A minibinder for a Leuconostoc alanine racemase domain protein

A lysine stands out on the strand this target offers to a binder, presenting backbone hydrogen-bonding groups, a long aliphatic stem and a positive charge at a single position. The target is an alanine racemase C-terminal domain-containing protein from Leuconostoc, possibly one domain of it, and the binder has 64 residues. All structures and binding outcomes here are computed, and none has been checked by experiment.

Target sequence: MGIGLFGINGSVPIMSMPFELIPALSLKAKVVNSKPLKKGNAVGYGAEYHAPNDGYLITIPIGHSDGYPFNGSGMRALVADGQIGHIVGGVAMDQSMIFVTNPVAVGTTVTLIGRVGDQSITMQDLAEHTQSSIVALMNDFAPRLQRIIVS

Starting binder sequence: QEFYRVYKFKFYPADRPDPLIFIELYLYVPMKRDKKYDEKELYKEALKFARKFAKENNLILEVD

Modelled complex:
């Protein structure tokens, strides 16, 4: 069972076309809130995460109700400005919070699955982090997307 | 080095009131050095795929 189809890009033979098309998908959202966070300040219900350094807490409107795994805390999140943030405080129903070192403006794009520059986050990366299978994640996330990514 | 023609399409979920979550579809076409390609036909086929993808997945394809 190879991870290359999910980790690099899926290849889908398109029999009805004169050309081969290889689809690749990303999941992105815009920052809706950004605030400074001092070292030691708590994040999340029950104050489970404490900032290891001064930085910023940015919010995106992707939560586990959208299919992103509730145990995705700690996953990388690729900010369009080149920063690599990490999900902190758990994945809420309708939103996630990401800790970054430098300021990020509201409206900035964050990528949870996909490539930004030479950095990538794949379904395999997510499966390994959450101790899940790619099939299980796809069932929770987007049943229609399974058919394009896998084949 | 590999040679690809890349088409990028952007979609919003139709069932969310706010287009703050979006999906990008990249369609890579492997290019062969000794093969001649009709660029207009390539784009036409890529767009056809993107429109079908949007319809099948209840997505709104962003124009432009």
């Amino acid at each position: 069972m190879g991870i290359g189809l999910f980790g690099i890009n899926g290849s889908v033979p398109i029999m009805s076309m004169p050309f081969e098309l290889i689809p690749a998908l990303s999941l992105k959202a815009k920052v809706v809130n950004s605030k400074p966070l001092k070292k030691g300040n708590a994040v999340g219900y029950g104050a489970e995460y404490h900032a290891p350094n001064d930085g910023y807490l940015i919010t995106i409107p992707i939560g586990h109700s959208d299919g992103y795994p509730f145990n995705g805390s700690g996953m990388r999140a690729l900010v369009a400005d080149g920063q690599i943030g990490h999900i902190v405080g758990g994945v809420a129903m309708d939103q996630s919070m990401i800790f970054v070192t430098n300021p990020v403006a509201v409206g900035t794009t964050v990528t949870l699955i996909g490539r930004v520059g030479d950095q990538s986050i794949t379904m395999q990366d997510l499966a390994e982090h959450t101790q899940s299978s790619i099939v299980a994640l796809m069932n929770d996330f987007a049943p229609r997307l399974q058919r394009i990514i896998v084949s | 080095q590999e040679f690809y023609r890349v088409y990028k399409f952007k979609f919003y979920p139709a069932d969310r009131p706010d287009p703050l979550i979006f999906i990008e579809l990249y369609l890579y076409v492997p290019m062969k050095r000794d093969k001649k390609y009709d660029e207009k036909e390539l784009y036409k086929e890529a767009l056809k795929f993107a429109r079908k993808f949007a319809k099948e997945n209840n997505l709104i394809l962003e124009v432009d």

The lysine is target Lys28. The binder's second strand and the loop before it pair with this stretch, binder Leu20, Phe22, Glu24, Tyr26 and Tyr28 making backbone hydrogen bonds to target Lys30, Lys28, Ser26, Ala24 and Ile22, respectively. The binder's helix covers a hydrophobic surface that includes target Phe19, Leu21 and Leu25, and binder Arg16 forms a salt bridge with target Asp66. Each trial makes its substitutions in the binder and is compared with the best design so far.

Trial 1. Y26A leaves predicted binding about the same. Binder Tyr26 meets the target through a backbone hydrogen bond with Ala24, which alanine makes too. Nearby, binder Glu24 loses one hydrogen bond to target Ser26 without evident cost. The starting design remains the best so far.

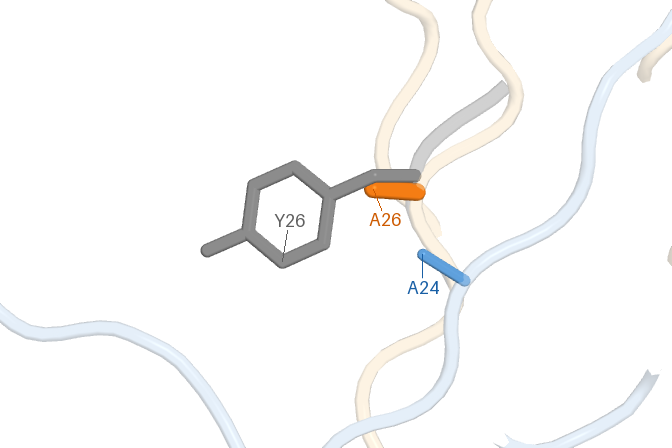
Y26A beside target Ala24, with the old side chain in gray, the new one in orange and the target's residues in blue. Here and below, any dashes link polar atoms that lie close in one sampled model; the discussion ignores those that don't recur across predictions.

Trial 2. With F49Y, the binder is predicted to bind about as tightly as before. In the binder's helix, Phe49 rests against target Ile14 and Leu21. Tyrosine keeps only Leu21, and its hydroxyl finds no hydrogen-bonding partner on the target. Binder Tyr28 gains a contact with target Ala24. The substitution is not kept.

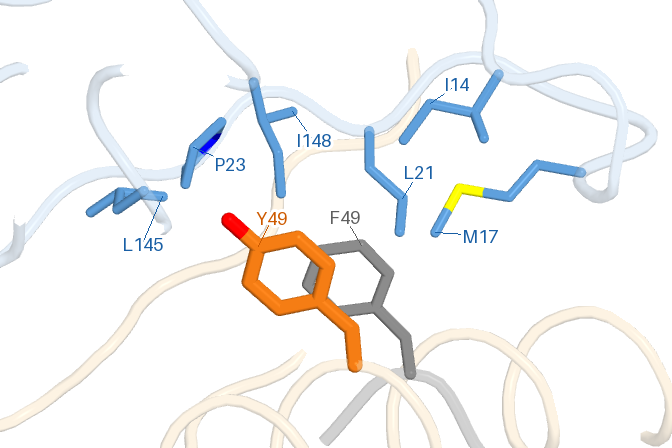
F49Y with target Ile14, Leu21, Pro23 and Ile148.

Trial 3. I23L makes no appreciable difference to predicted binding. Ile23, in the binder's pairing strand, only grazes target Leu25 and Ser26, whereas leucine, branching farther from the backbone, settles against target Leu27. Either hydrophobic shape appears acceptable, and isoleucine stays.

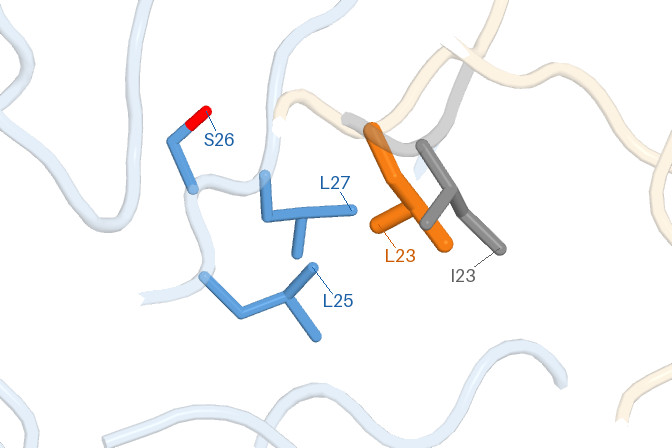
I23L near target Leu25, Ser26 and Leu27.

Trial 4. Predicted binding is essentially unchanged by Y26L. Leucine preserves the backbone bond to target Ala24, and farther off binder Phe53 picks up a contact with target Leu5. The starting design thus seems able to do without an aromatic ring at position 26, although tyrosine is retained.

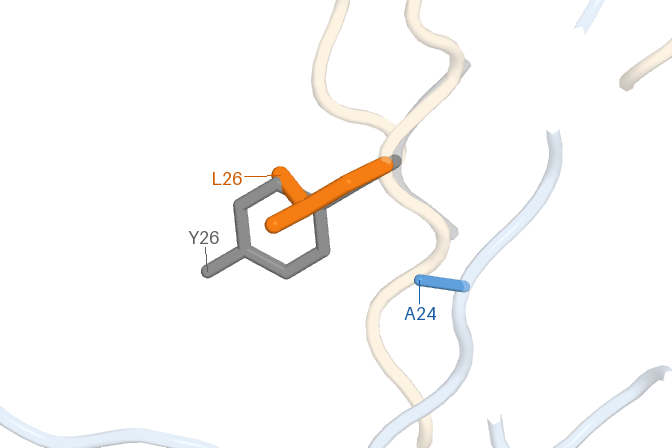
Y26L opposite target Ala24.

Trial 5. K36Q and L42I together give a binder predicted to bind more tightly. Neither lysine nor glutamine at binder loop position 36 holds a steady target contact, and isoleucine at helix position 42 leans on target Phe19 as leucine does. Binder Phe49 gains target Pro23, while binder Leu27 loses target Leu21. The helix may sit a little differently, but the contacts offer no clear explanation and neither substitution can take the credit alone. Both are carried forward.

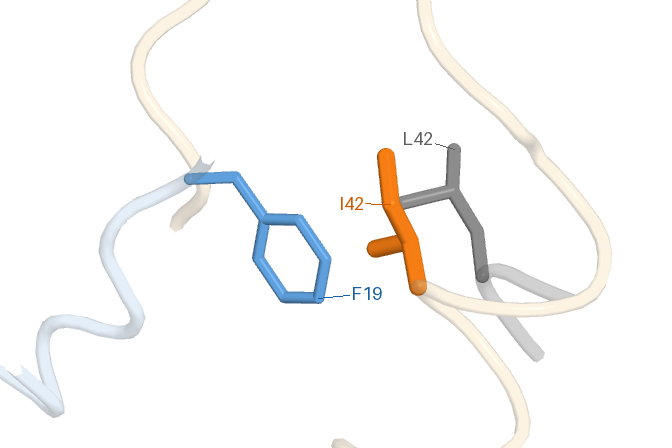
L42I against target Phe19.

Trial 6. The E24Q variant is predicted to bind more weakly. In the binder's strand, Glu24 hydrogen-bonds to target Ser26, lies along Lys28 and forms a salt bridge with it. Glutamine, similar in size but neutral, keeps the backbone bonds and the packing while losing the salt bridge and one hydrogen bond to Ser26. The comparison suggests that the carboxylate itself matters, and glutamate stays.

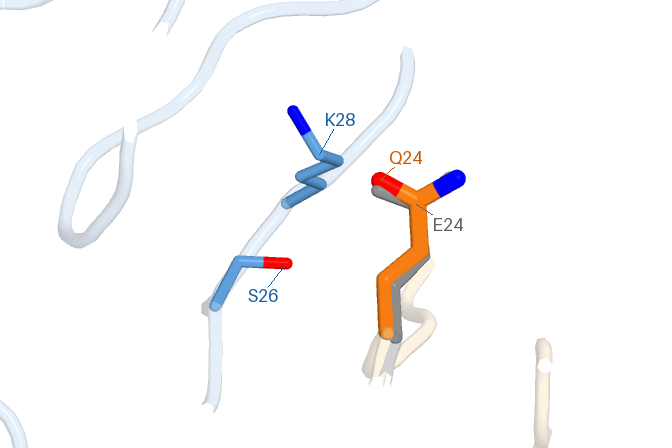
E24Q with target Ser26 and Lys28.

Trial 7. E56D has little effect on predicted binding. Glu56, on the binder's helix, just brushes target Arg144, and the shorter aspartate has no lasting target contact. So marginal an encounter probably contributes little, even between opposite charges. The best design so far is unchanged.

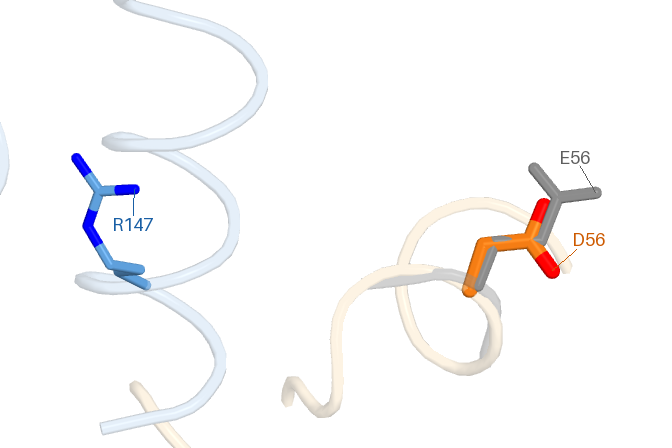
E56D and target Arg147.

Trial 8. With E24K, the binder is predicted to bind far more weakly. The model no longer places it on the target with confidence, so there are no new contacts to compare with those of Glu24 at target Ser26 and Lys28. A likely reason is that attraction to Lys28 turns into repulsion, which fits the smaller penalty for neutral glutamine. The substitution is dropped.

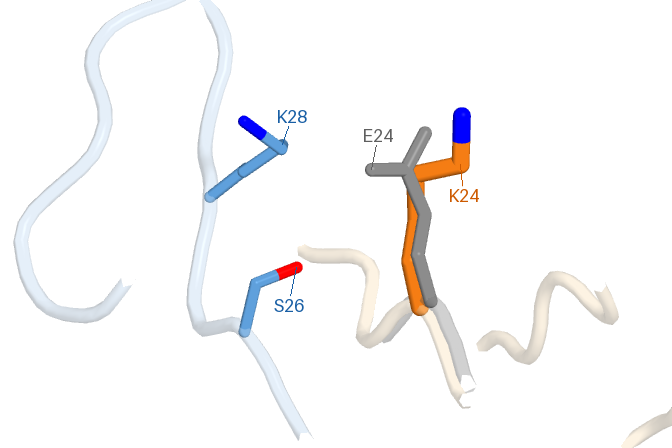
E24K with target Ser26 and Lys28.

Trial 9. I21L is predicted to bind about as well as the best design so far. Ile21, in the binder's strand, sits against target Pro61 and Ile62. Leucine holds on to Ile62 but trades Pro61 for Asp66, and binder Leu20 also loses Pro61. The rearrangement brings no net gain, so isoleucine remains.

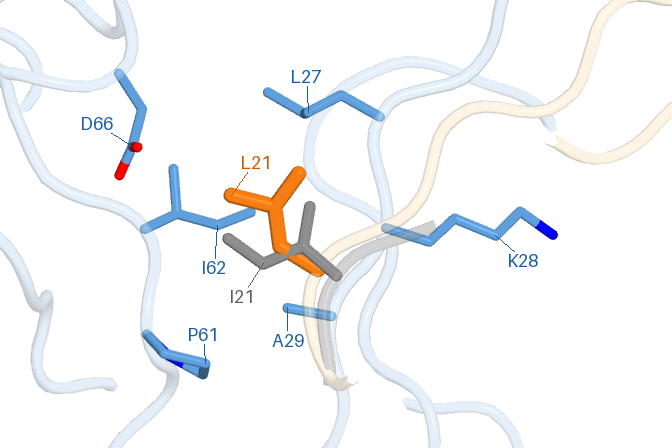
I21L among target Pro61, Ile62 and Asp66.

Trial 10. F49Y, now in the design carrying Gln36 and Ile42, is predicted to bind more tightly. Binder Phe49 here contacts target Leu21, Pro23 and Ile148. Tyrosine keeps all three, adds Leu145 and Gln146, and hydrogen-bonds to the backbone of Gln146. Binder Tyr37, Glu45 and Phe53 gain target Met17, Val150 and Ala142, respectively, while binder Phe22 loses Thr109 and Ile23 loses Leu145. The hydroxyl has a partner that it lacks in trial 2, which plausibly accounts for the different outcome. Tyr49 is carried forward.

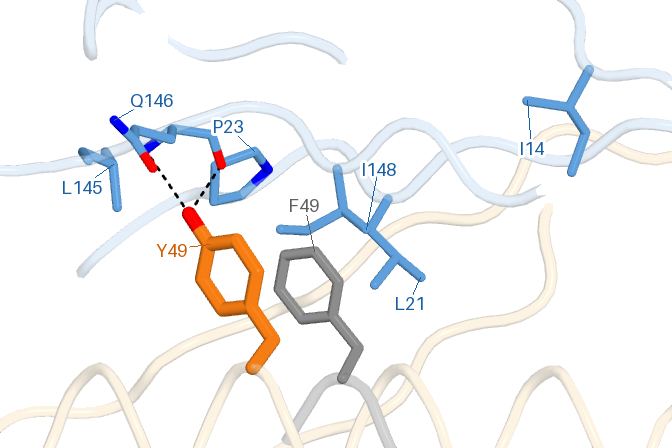
F49Y with target Leu21, Pro23, Leu145, Gln146 and Ile148.

Trial 11. The pair L20W and F22Y is predicted to bind more weakly. In the binder's loop, tryptophan keeps the hold of Leu20 on target Lys30 and spreads onto Val31, Val32 and Gly107. On the strand, tyrosine retains target Lys28 but loses the contact of Phe22 with Lys30. Both backbone pairings survive. Broader contact at one position evidently does not ensure a better predicted interface, though the two effects cannot be separated. Neither substitution is kept.

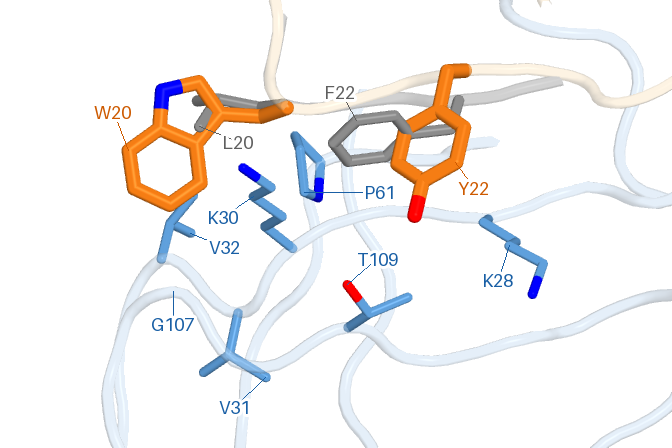
L20W and F22Y along target Lys28, Lys30, Val31, Val32 and Gly107.

Trial 12. Y26A, made in the design carrying Tyr49, is predicted to bind more weakly. The backbone bond to target Ala24 persists, but binder Glu24 loses a hydrogen bond to Ser26 and its salt bridge with Lys28. Binder Arg16 also loses its bond to the backbone of target Pro61, although binder Phe22 regains Thr109. Tyr26 may steady the strand indirectly, in a way that matters more here than in the starting design. It is retained.

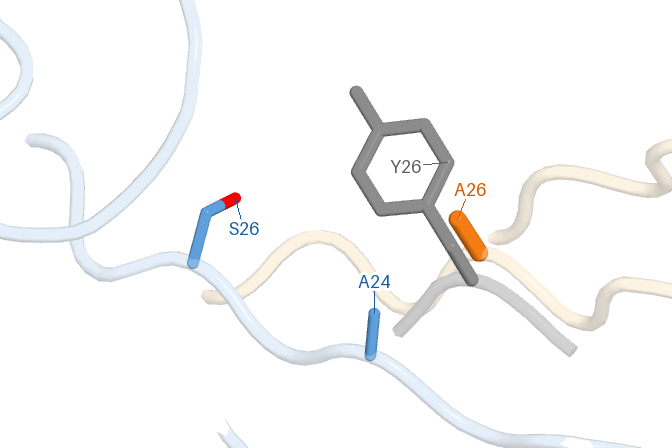
Y26A with target Ala24 and Ser26.

Trial 13. Combining I21L with E45G gives a binder predicted to bind more weakly. Binder Leu21 touches target Leu27, Ile62 and Asp66 in place of Pro61 and Ile62. In the helix, Glu45 lies on target Phe19 and Val150, whereas glycine scarcely reaches Met17 and Phe19. The binder shifts: its Lys35 and Tyr37 leave target Met17, Tyr49 leaves Leu145, and Lys48 meets Met15. Glycine, which lacks a side chain and tends to loosen helices, is the likelier cause, since I21L is neutral in trial 9, albeit in an earlier design. Both are discarded.

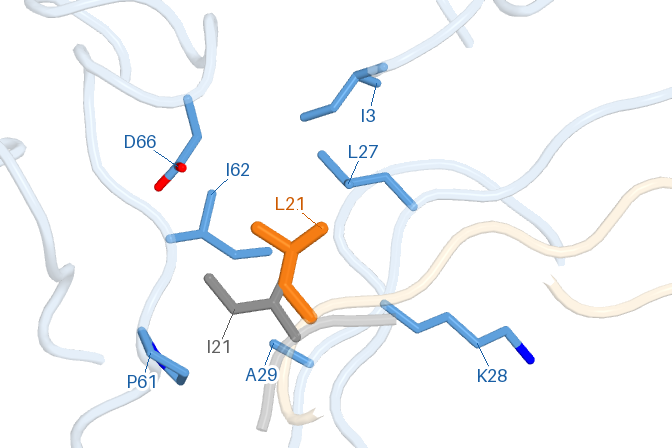
I21L near target Leu27, Pro61, Ile62 and Asp66.

Trial 14. With F22W, the binder is predicted to bind more tightly. Binder Phe22 lies against target Lys28 and Lys30. Tryptophan keeps both contacts and the backbone pairing with Lys28, and extends to Ala29 and Thr109. Lysine stems offer a nonpolar surface to a flat ring, and the larger indole probably covers this patch more fully. Trp22 joins the best design so far.

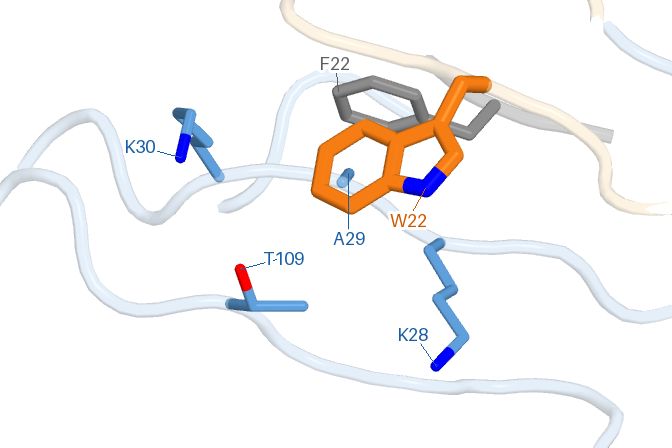
F22W against target Lys28, Ala29, Lys30 and Thr109.

Trial 15. Y26A, in the design carrying Trp22, is predicted to bind far more weakly. Alanine still pairs with target Ala24, but binder Glu24 loses two hydrogen bonds to Ser26 and binder Lys35 leaves Met17. Binder Arg16 comes close to the like charge of target Arg144, and binder Ile23 gains Leu145. Every alanine trial at position 26 disturbs Glu24, which suggests a supporting role for tyrosine, though the contacts do not fully explain the growing penalty. Tyr26 stays.

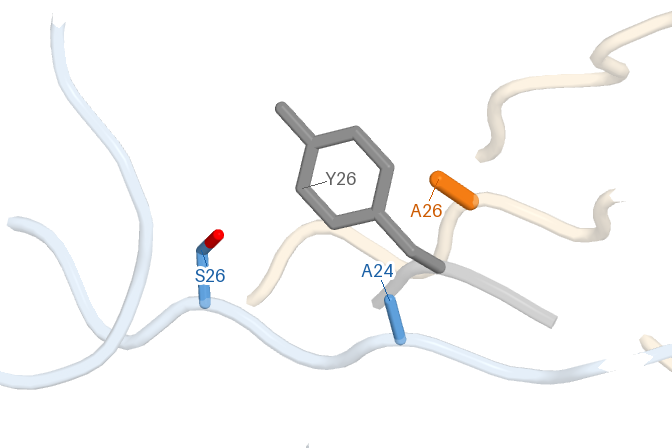
Y26A beside target Ala24 and Ser26.

Trial 16. N57Q leaves predicted binding much as it is. Asn57, in the binder's helix, only skims target Pro143, and the longer glutamine comes to rest on it. This small added contact appears to be worth little, and the substitution is not adopted.

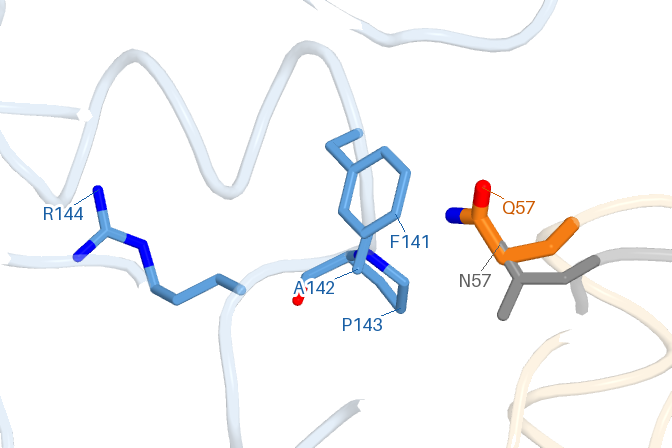
N57Q near target Phe141, Ala142, Pro143 and Arg144.

Trial 17. Together, E24K and F53M yield a binder predicted to bind far more weakly. Binder Lys24 keeps the backbone pairing with target Ser26 but loses glutamate's other bonds to it and the contact with Lys28. In the helix, methionine touches target Leu25 as Phe53 does, while binder Tyr49 loses its bond to Gln146. Trial 8 suggests that the charge reversal could suffice, leaving the effect of F53M unknown. Neither is kept.

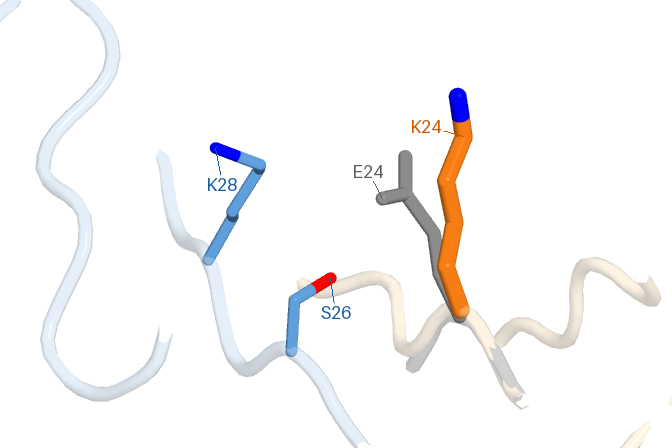
E24K facing target Ser26 and Lys28.

Trial 18. The K52R variant is predicted to bind more tightly. Neither lysine nor arginine at this position in the binder's helix makes a steady target contact, and the charge is the same, so the contacts do not explain the gain. Arg52 is carried forward.

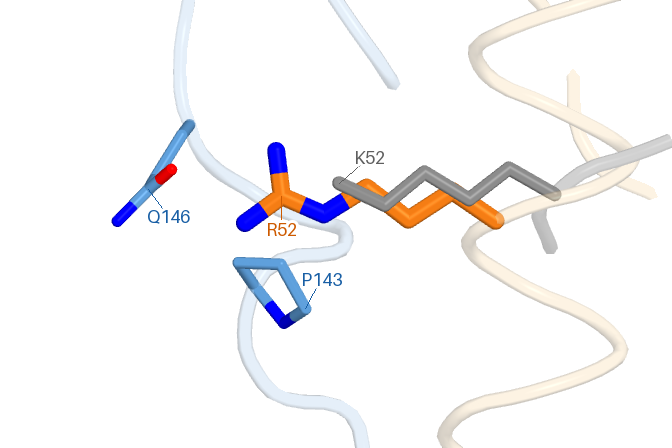
K52R with target Pro143 and Gln146.

The best design overall carries F22W, K36Q, L42I, F49Y and K52R. Its interface is modelled with confidence, and it is predicted to bind far more tightly than the starting design.

Final binder sequence: QEFYRVYKFKFYPADRPDPLIWIELYLYVPMKRDKQYDEKEIYKEALKYARRFAKENNLILEVD

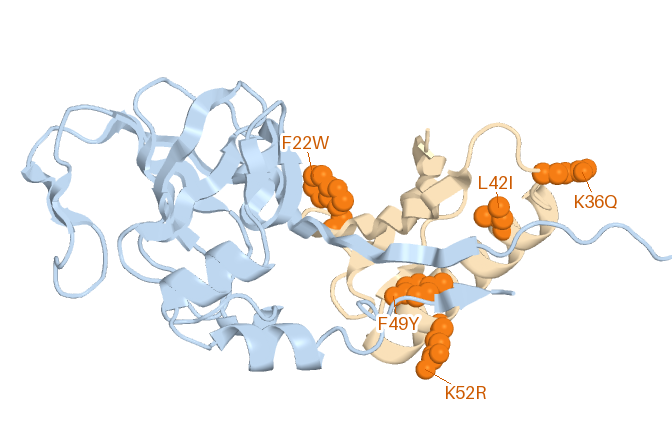
The whole final complex, with the target in pale blue, the binder in pale orange and the side chains that differ from the start as orange spheres.

The predictions favor a binder that pairs its backbone with the target from Ile22 to Lys30 and matches the side chains along the way. Binder position 22 does best with tryptophan across target Lys28, Lys30 and Thr109. Position 24 favors glutamate beside target Ser26 and Lys28, even though the final model shows hydrogen bonding and packing there without the salt bridge. Position 26 favors keeping tyrosine in the improved designs, although its direct contact is through the backbone. Aliphatic residues suit positions 21 and 23, and Arg16 accompanies the strand, pairing with target Asp66.

On the helix, the predictions favor tyrosine at position 49, provided its ring sits on target Leu21, Pro23 and Ile148 and its hydroxyl can reach the backbone of Gln146. Binder Ile42 and Glu45 cover target Phe19, and Phe53 covers Leu25. Gln36, which in the final model pairs with the backbone of target Met17, is favored jointly with Ile42, and Arg52 is favored without a clear reason, while conservative changes at 56 and 57 matter little. The predictions weigh against a neutral or, especially, a positive residue at 24, alanine at 26 in the improved designs, and the combinations L20W with F22Y and I21L with E45G.